Side-chain recognition between a nanobody and an archaeal CRM domain protein

The target is a CRM domain-containing protein from a Euryarchaeota archaeon, possibly a single domain of it: MSNIPERIRLMASDSRLQVTVRVGKSGLTESVSQELEAQLVRNEVVKAKLNRGLAQDSAARELLWRQLEEAASARLVMARGNVAVFWRR

The starting binder is a nanobody of 121 residues: QVQLVESGGGLVQAGGSLRLSCAASGFTSGVWRMEWYRQAPGKEREGVARITQSGHGTRYADSVKGRFTISRDNAKNTVYLQMNSLKPEDTAVYYCNVREYPGFGPVESYWGQGTQVTVSA

This is the structural model for those sequences.
């Protein structure tokens, strides 16, 4: 997680940051990617959640988040459990 | 089946411009990313520019930033590379690469056959 400002890390860790993007059983889709990208135009950080039980393990979740990062041209700030926070940069 | 049709290459004098096109079809998923690569004689293939499905997420190699512009026309399912202020060192075969995200699991990657760009001094 290089080159991420401390301010952004604090925003990403704030418990008041609400999930506004959800990833369902179809996984990474055009609609999920475009929604994340659109929200990042409006907000510096966006919190996404993978619905429970959809990824096989933590490696599959990390792969999903890295692919979403790439597809939406975003920066992954943090991931914990089934949630991740992305930054506009 | 996925098909990529590249066009727009050719011979141009230094300082000139070209526009490359890559028309993509046959995708079963709507999530994909287009990237242009190039390979000059005796050199490794390098990434040049990439664009997200929405058209808003773009990235460029430092060597082309400010001179090349990637864009897309979703109605035609086509992405473009506008190359301005061309230099002899831009001479290369330019390749279209498309990535399709399958929801879960590995990214699928597709390549075009390449189009020659030659920039004369």
């Amino acid at each position: 997680m290089s080159n991420i400002p401390e301010r952004i890390r604090l925003m990403a860790s704030d418990s008041r940051l609400q999930v506004t993007v959800r990833v369902g059983k179809s996984g990474l889709t055009e609609s999920v990617s475009q929604e994340l990208e659109a929200q990042l135009v409006r907000n510096e950080v966006v919190k996404a959640k993978l619905n429970r039980g959809l990824a096989q393990d933590s490696a599959a979740r990390e792969l999903l988040w890295r692919q979403l990062e790439e597809a939406a041209s975003a920066r992954l700030v943090m991931a914990r459990g089934n949630v991740a926070v992305f930054w506009r940069r | 089946q996925v098909q990529l049709v590249e066009s727009g290459g050719g011979l141009v004098q230094a300082g000139g411009s070209l526009r490359l096109s890559c028309a993509a079809s046959g995708f079963t998923s709507g999530v994909w990313r287009m990237e242009w690569y190039r390979q000059a004689p005796g050199k490794e293939r390098e990434g040049v520019a990439r664009i997200t499905q929405s058209g808003h997420g773009t990235r460029y190699a430092d060597s082309v930033k400010g001179r090349f512009t990637i864009s897309r026309d979703n109605a035609k399912n086509t992405v473009y590379l506008q190359m301005n202020s061309l230099k002899p060192e831009d001479t290369a075969v330019y390749y279209c690469n498309v990535r399709e995200y399958p929801g879960f699991g590995p990214v699928e990657s597709y390549w075009g056959q390449g189009t020659q760009v030659t920039v004369s001094a």

The site combines a target loop, G24 to T29, with helical surfaces bearing the polar residues E30, Q34, E37, Q67 and E70. Target L50, L54 and L64 offer nonpolar surface nearby. The binder meets this site with all three of its complementarity-determining regions (CDRs). Residues are numbered sequentially along each chain, without an antibody numbering scheme.

All structures and effects described here are predictions from a model, and none has been checked by experiment. Each variant is compared with the template, the best design up to that point. Replacements are always in the binder.

The first variant, Y101L+F104R, alters two aromatic residues of CDR3. Y101 lies against target L28, Q67, E70 and A71 and hydrogen-bonds to E70, while F104 rests on target S26, G27, L50 and L54. The calculation strongly disfavors the pair and yields no reliable binding arrangement. Leucine cannot supply the hydrogen bond, and arginine would bring a charge among leucines, so either could be responsible.

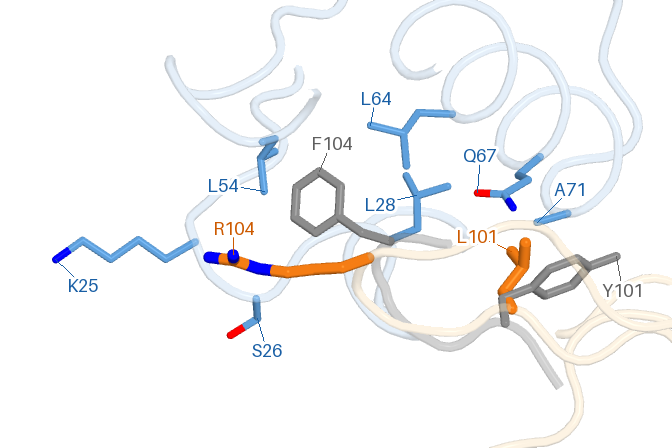
F104R and Y101L near target residues including L28, L54 and Q67, with old side chains in gray, new ones in orange and the target in blue. In every panel, a dashed line is a polar contact in that particular model; the text follows the consensus of the predictions, so the two can differ.

R99Q+P106V also falls in CDR3, where R99 forms a salt bridge with target E70 and P106 grazes target Q67. This variant is predicted to bind much more weakly, and its position on the target is uncertain. Loss of the charge pair and loss of proline's backbone restraint are both plausible causes.

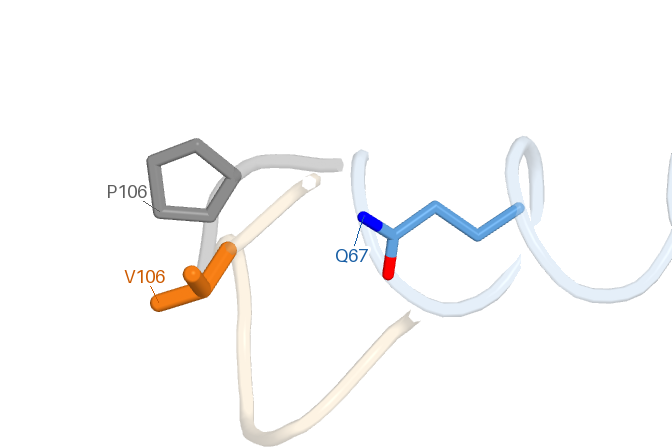
P106V beside target Q67.

R50E reverses the charge of a CDR2 residue that has no consistent contact with the target. The replacement is predicted to be harmless but brings no gain, and the template stays. The glutamate finds no steady partner either. Elsewhere, binder V31 loses contact with target L28 and binder R33 loses its salt bridge to target E70, apparently at little net cost.

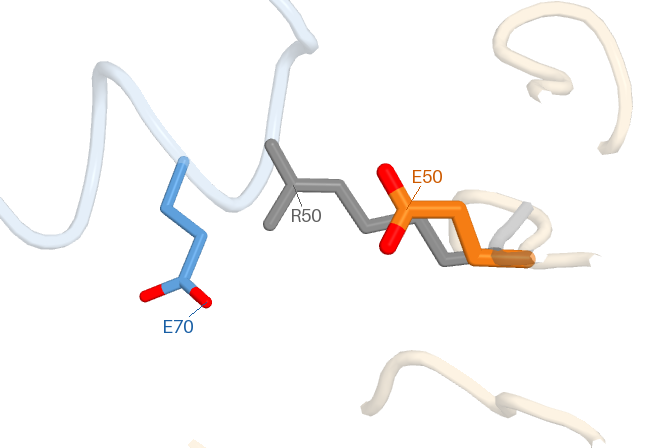
R50E with target E70.

In P106Y, the proline that brushes target Q67 gives way to a large aromatic residue. The calculation disfavors it, and no dependable model of the complex emerges. Since proline touches the target so lightly, its value may lie in shaping CDR3, although the tyrosine could also simply be too bulky.

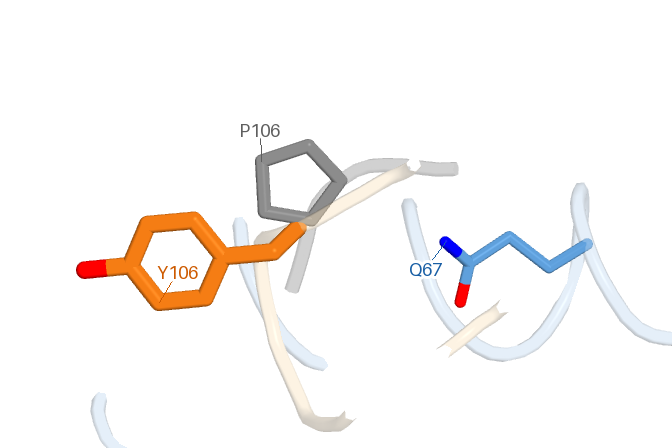
P106Y beside target Q67.

R50Y+F104Y puts tyrosine in place of both the unengaged CDR2 arginine and the phenylalanine lying on target S26, G27, L50 and L54. Predicted binding is essentially unchanged, and neither replacement is kept. Binder Y50 hydrogen-bonds to target S73, while Y104 retains the ring contacts and adds a hydrogen bond to the backbone of target G24. New hydrogen bonds need not pay, perhaps because the groups involved must first give up water.

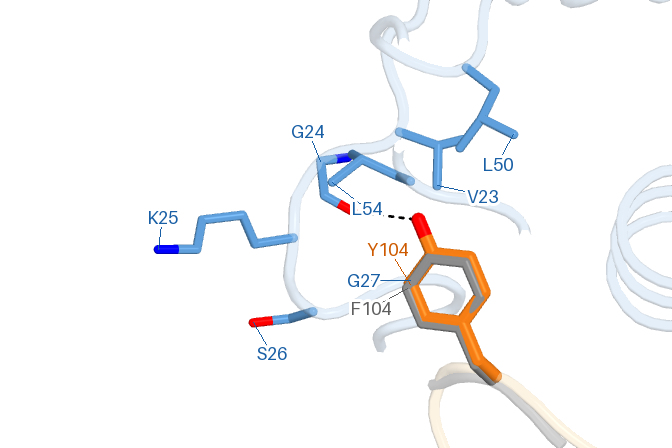
F104Y among target residues including G24, S26, G27, L50 and L54.

F104W enlarges the same ring, which sits between the target's S26 and G27 and its L50 and L54. The replacement is predicted to be helpful, and this variant becomes the template. Tryptophan keeps G27, L50 and L54, gives up S26, reaches target A55 and L64, and hydrogen-bonds to the backbone of target K25. Binder T52 also settles against target E37. The indole probably suits this spot because it covers more nonpolar surface while offering an NH to the loop.

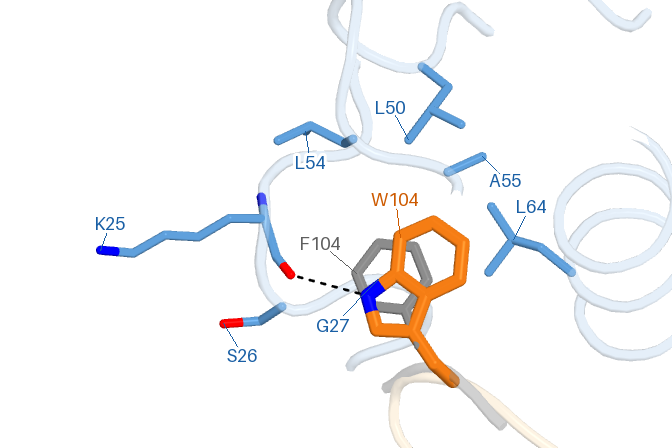
F104W among target K25, S26, G27, L50, L54, A55 and L64.

Y101F removes only the hydroxyl from the CDR3 tyrosine that touches target L28, Q67 and A71 and hydrogen-bonds to E70. Weaker binding is predicted. The ring moves to target L28, T29, E30 and S33, binder V31 loses its place on L28, T29 and E30, and binder W32 takes over Q67, E70 and A71. This exchange suggests that the hydroxyl helps hold the binder in register.

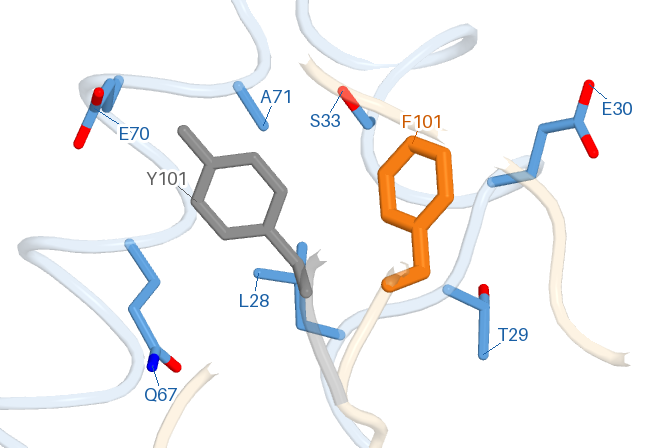
Y101F with target L28, T29, E30, S33, Q67, E70 and A71.

T52P replaces a CDR2 threonine that hydrogen-bonds to target E37 and lies against E37 and S73. The change is predicted to be harmful. Proline makes no lasting contact, binder V31 again leaves its site, binder W32 meets target E70 and A71, and binder Q53 meets target Q34. With no hydrogen-bond donor and a constrained backbone, proline probably cannot secure CDR2 against the glutamate.

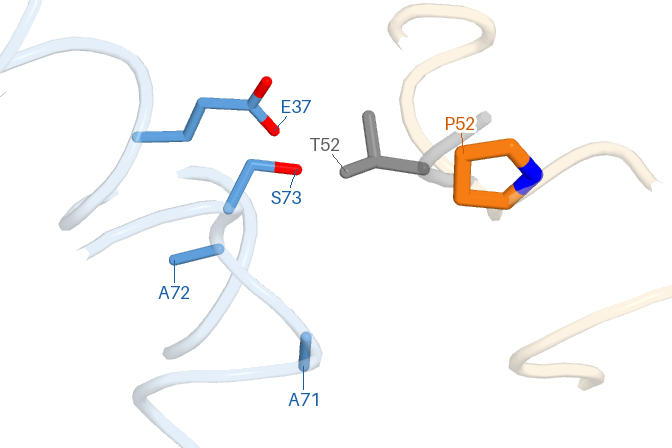
T52P near target E37, A71, A72 and S73.

P102R exchanges another CDR3 proline, one in faint contact with target L28 and Q67. The calculation is indifferent to it, and the template is retained. Arginine only skims L28, while binder W104 adds contact with target S26. This position seems peripheral enough to accommodate a long, charged side chain.

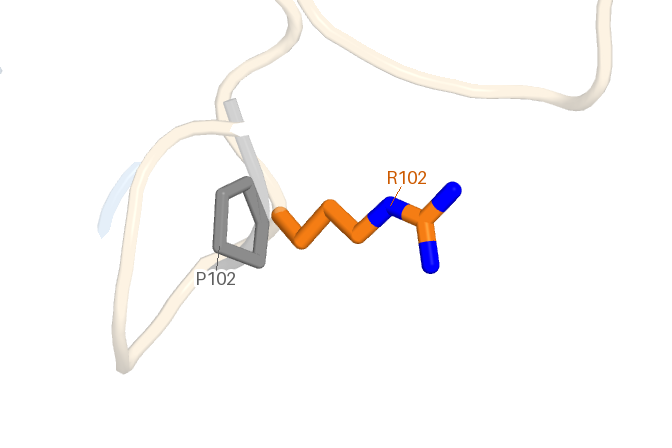
P102R, with no target residue near enough to be drawn.

T52Y+G103S changes the threonine bonded to target E37 together with a CDR3 glycine whose backbone hydrogen-bonds to that of target L28. The pair is predicted to be very harmful, and the binder has no well-defined placement. Tyrosine may crowd the space by E37, or serine may disturb the close approach of the two backbones. Their effects cannot be separated here.

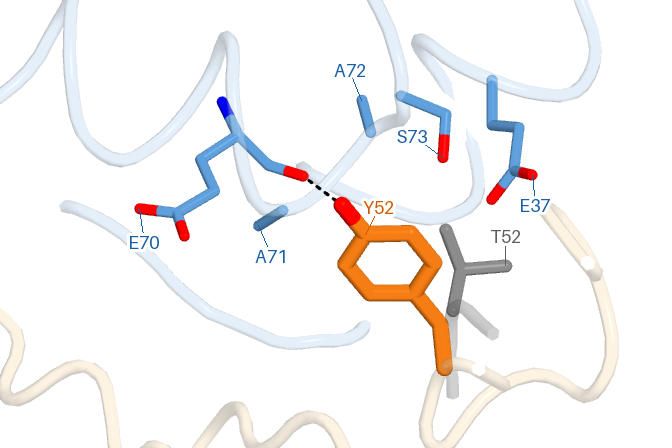
T52Y near target E37, E70, A71, A72 and S73.

Q53K introduces a positive charge where a CDR2 glutamine rests on target E30. Predicted binding stays about level, so the lysine is not carried forward. It does form a salt bridge with E30. Binder H56 also gains contact with target E37 as T52 stops packing there, and binder W104 touches target S26. The salt bridge may be too exposed to water to add much.

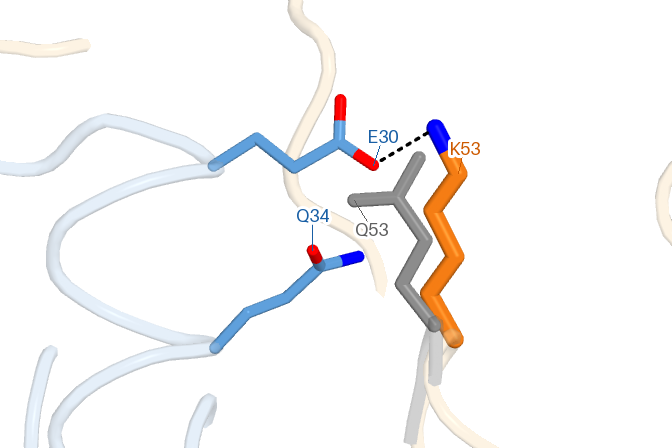
Q53K with target E30 and Q34.

R99D reverses the charge of the CDR3 arginine, which in the current template makes only marginal contact with target E70. The variant is strongly disfavored by the calculation and has no trustworthy bound structure. A carboxylate near E70 would be expected to repel it, so charge may matter here even where direct contact is slight.

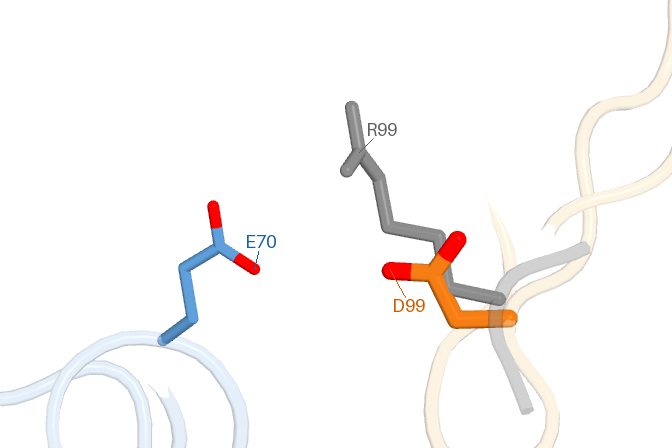
R99D near target E70, with the variant superimposed on the template's bound position.

R50T+V107A shortens two side chains. In this template, R50 of CDR2 lies near the like-charged target R89, and V107 of CDR3 just reaches target Q67. The variant is predicted to bind much more tightly and becomes the new template. Binder T50 has no steady contact, while the backbone of A107 hydrogen-bonds to Q67. The smaller alanine may let the loop approach more closely, and threonine may relieve repulsion. Neither can be credited alone, and the earlier variants lacking R50 show that removing this charge does not guarantee a gain.

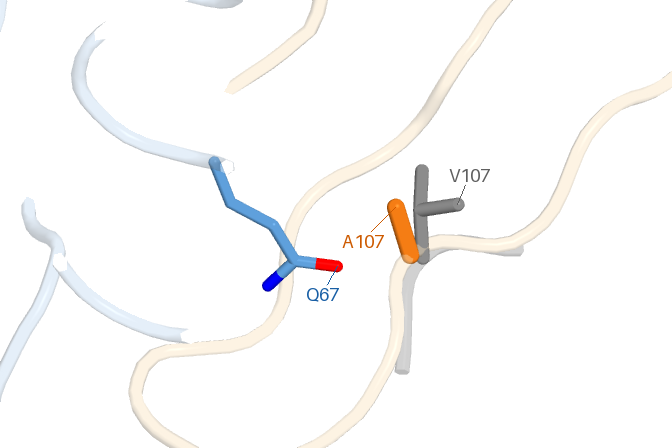
V107A beside target Q67.

Q53E+G105A alters the CDR2 glutamine on target E30 and a CDR3 glycine whose backbone hydrogen-bonds to target Q67. Much weaker binding is predicted. A105 keeps the backbone bond, and E53 touches and hydrogen-bonds to target Q34 but also sits against the like-charged E30. Repulsion is a reasonable suspect, though the added methyl at 105 may share the blame.

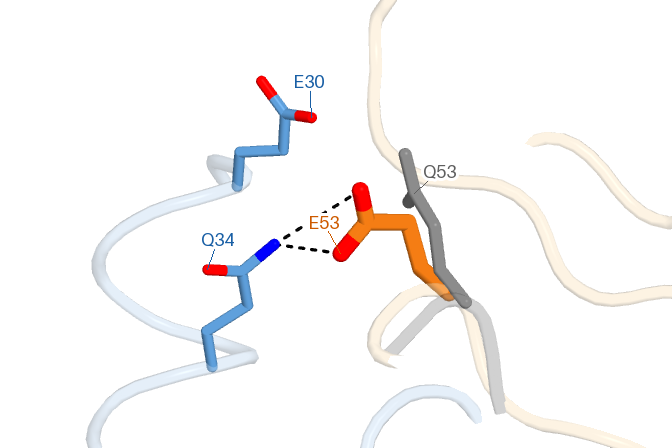
Q53E with target E30 and Q34.

Y101F+G105A combines removal of the hydroxyl bonded to target E70 with the same replacement of the glycine bonded to target Q67. The calculation disfavors this combination heavily. A105 still bonds to Q67, but F101 again moves to target L28, T29, E30 and S33, and binder V31 loses its contacts. The recurrence supports the idea that the tyrosine hydroxyl positions the ring.

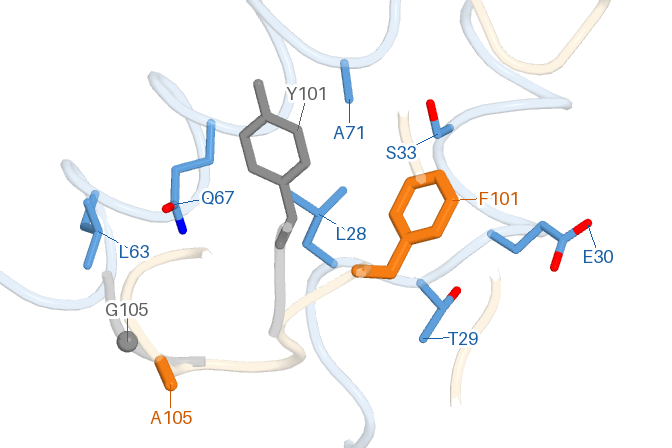
Y101F and G105A with target residues including L28, E30, L63 and Q67.

G103W+W104Y changes adjacent CDR3 residues: the glycine paired with the backbone of target L28, and the tryptophan that bonds to target K25 and covers the nonpolar patch. The result is predicted to be severely harmful, with no credible docked arrangement. Tyrosine at 104 is tolerated in an earlier variant, so suspicion falls more on the bulk at 103, although giving up the indole probably costs something too.

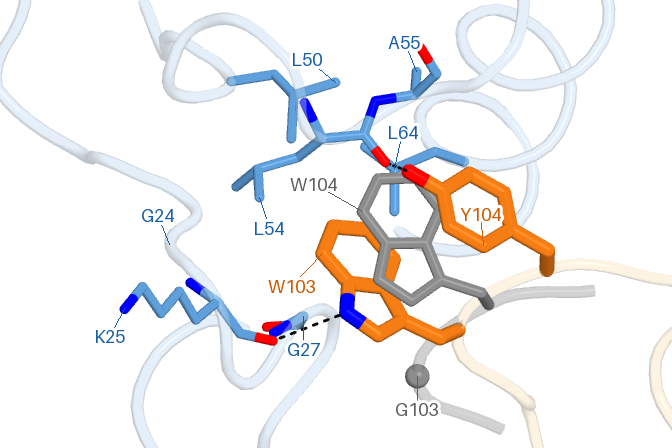
G103W and W104Y near target residues including K25, G27, L50, L54 and L64.

S54T+G105A adds a methyl group at each of two positions. S54 of CDR2 touches target Q34 and hydrogen-bonds to E37, and G105 bonds to target Q67. This variant is predicted to bind more weakly. Both hydrogen bonds survive, with T54 now resting on E37. Binder V31 loses its contacts, binder W32 meets target L28 and A71, and binder Q53 hydrogen-bonds to target E30. The interface seems to shift, but which methyl causes this is unclear.

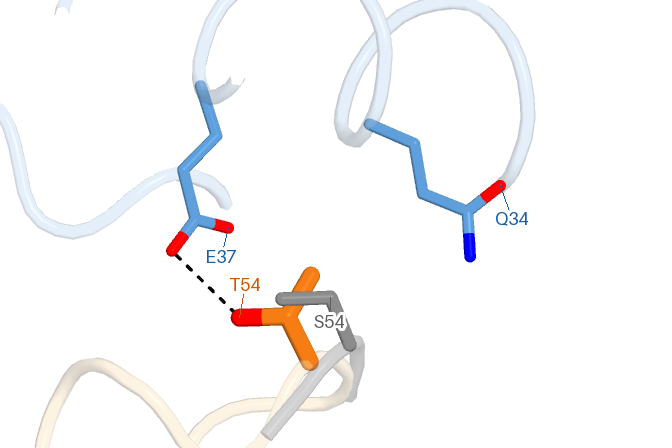
S54T with target Q34 and E37.

G105A on its own isolates the replacement of the glycine whose backbone bonds to target Q67. It is disfavored by the calculation. The bond persists and binder W104 gains contact with target S26, so the contacts do not explain the loss; the loop may need glycine's conformational freedom. Alanine could account for the result with S54T, whereas the larger penalties with Q53E and Y101F suggest that those replacements add harm of their own.

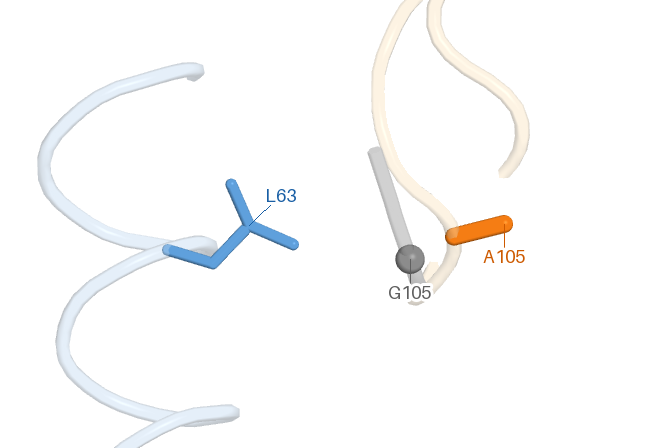
G105A beside target L63.

The best design overall carries R50T+F104W+V107A. It is predicted to bind much more tightly than the starting nanobody, although its modelled interface is only moderately certain.

Its sequence is: QVQLVESGGGLVQAGGSLRLSCAASGFTSGVWRMEWYRQAPGKEREGVATITQSGHGTRYADSVKGRFTISRDNAKNTVYLQMNSLKPEDTAVYYCNVREYPGWGPAESYWGQGTQVTVSA

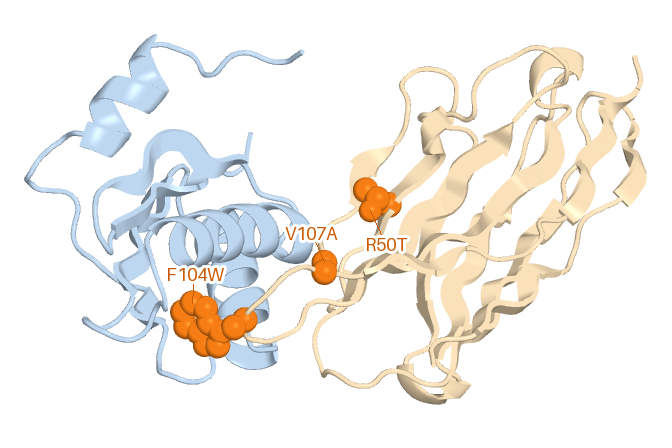
The complete final complex, with the target in pale blue, the binder in pale orange and the side chains that differ from the start as orange spheres.

On this target, the predictions favor a CDR3 that pairs aromatic side chains with close backbone contacts. Tryptophan is preferred at binder position 104, covering target L50, L54, A55 and L64 while bonding to the K25 backbone. Tyrosine at 101 appears to need its hydroxyl for target E70, and arginine at 99 complements the same glutamate. Glycine is favored at 105 and is the safest choice at 103, where the backbones bond to target Q67 and L28 respectively. Proline is best kept at 106, and alanine at 107 is favored in combination with threonine at 50.

In CDR2, the predictions support small hydroxyl-bearing residues at 52 and 54 facing target E37, and glutamine or lysine at 53 facing target E30. They argue against acidic residues at binder position 99 and probably 53, proline at 52, and added bulk in the glycine- and proline-rich stretch from 103 to 106, apart from the ring at 104. An extra polar contact at binder position 50 or 53 brings no evident predicted gain.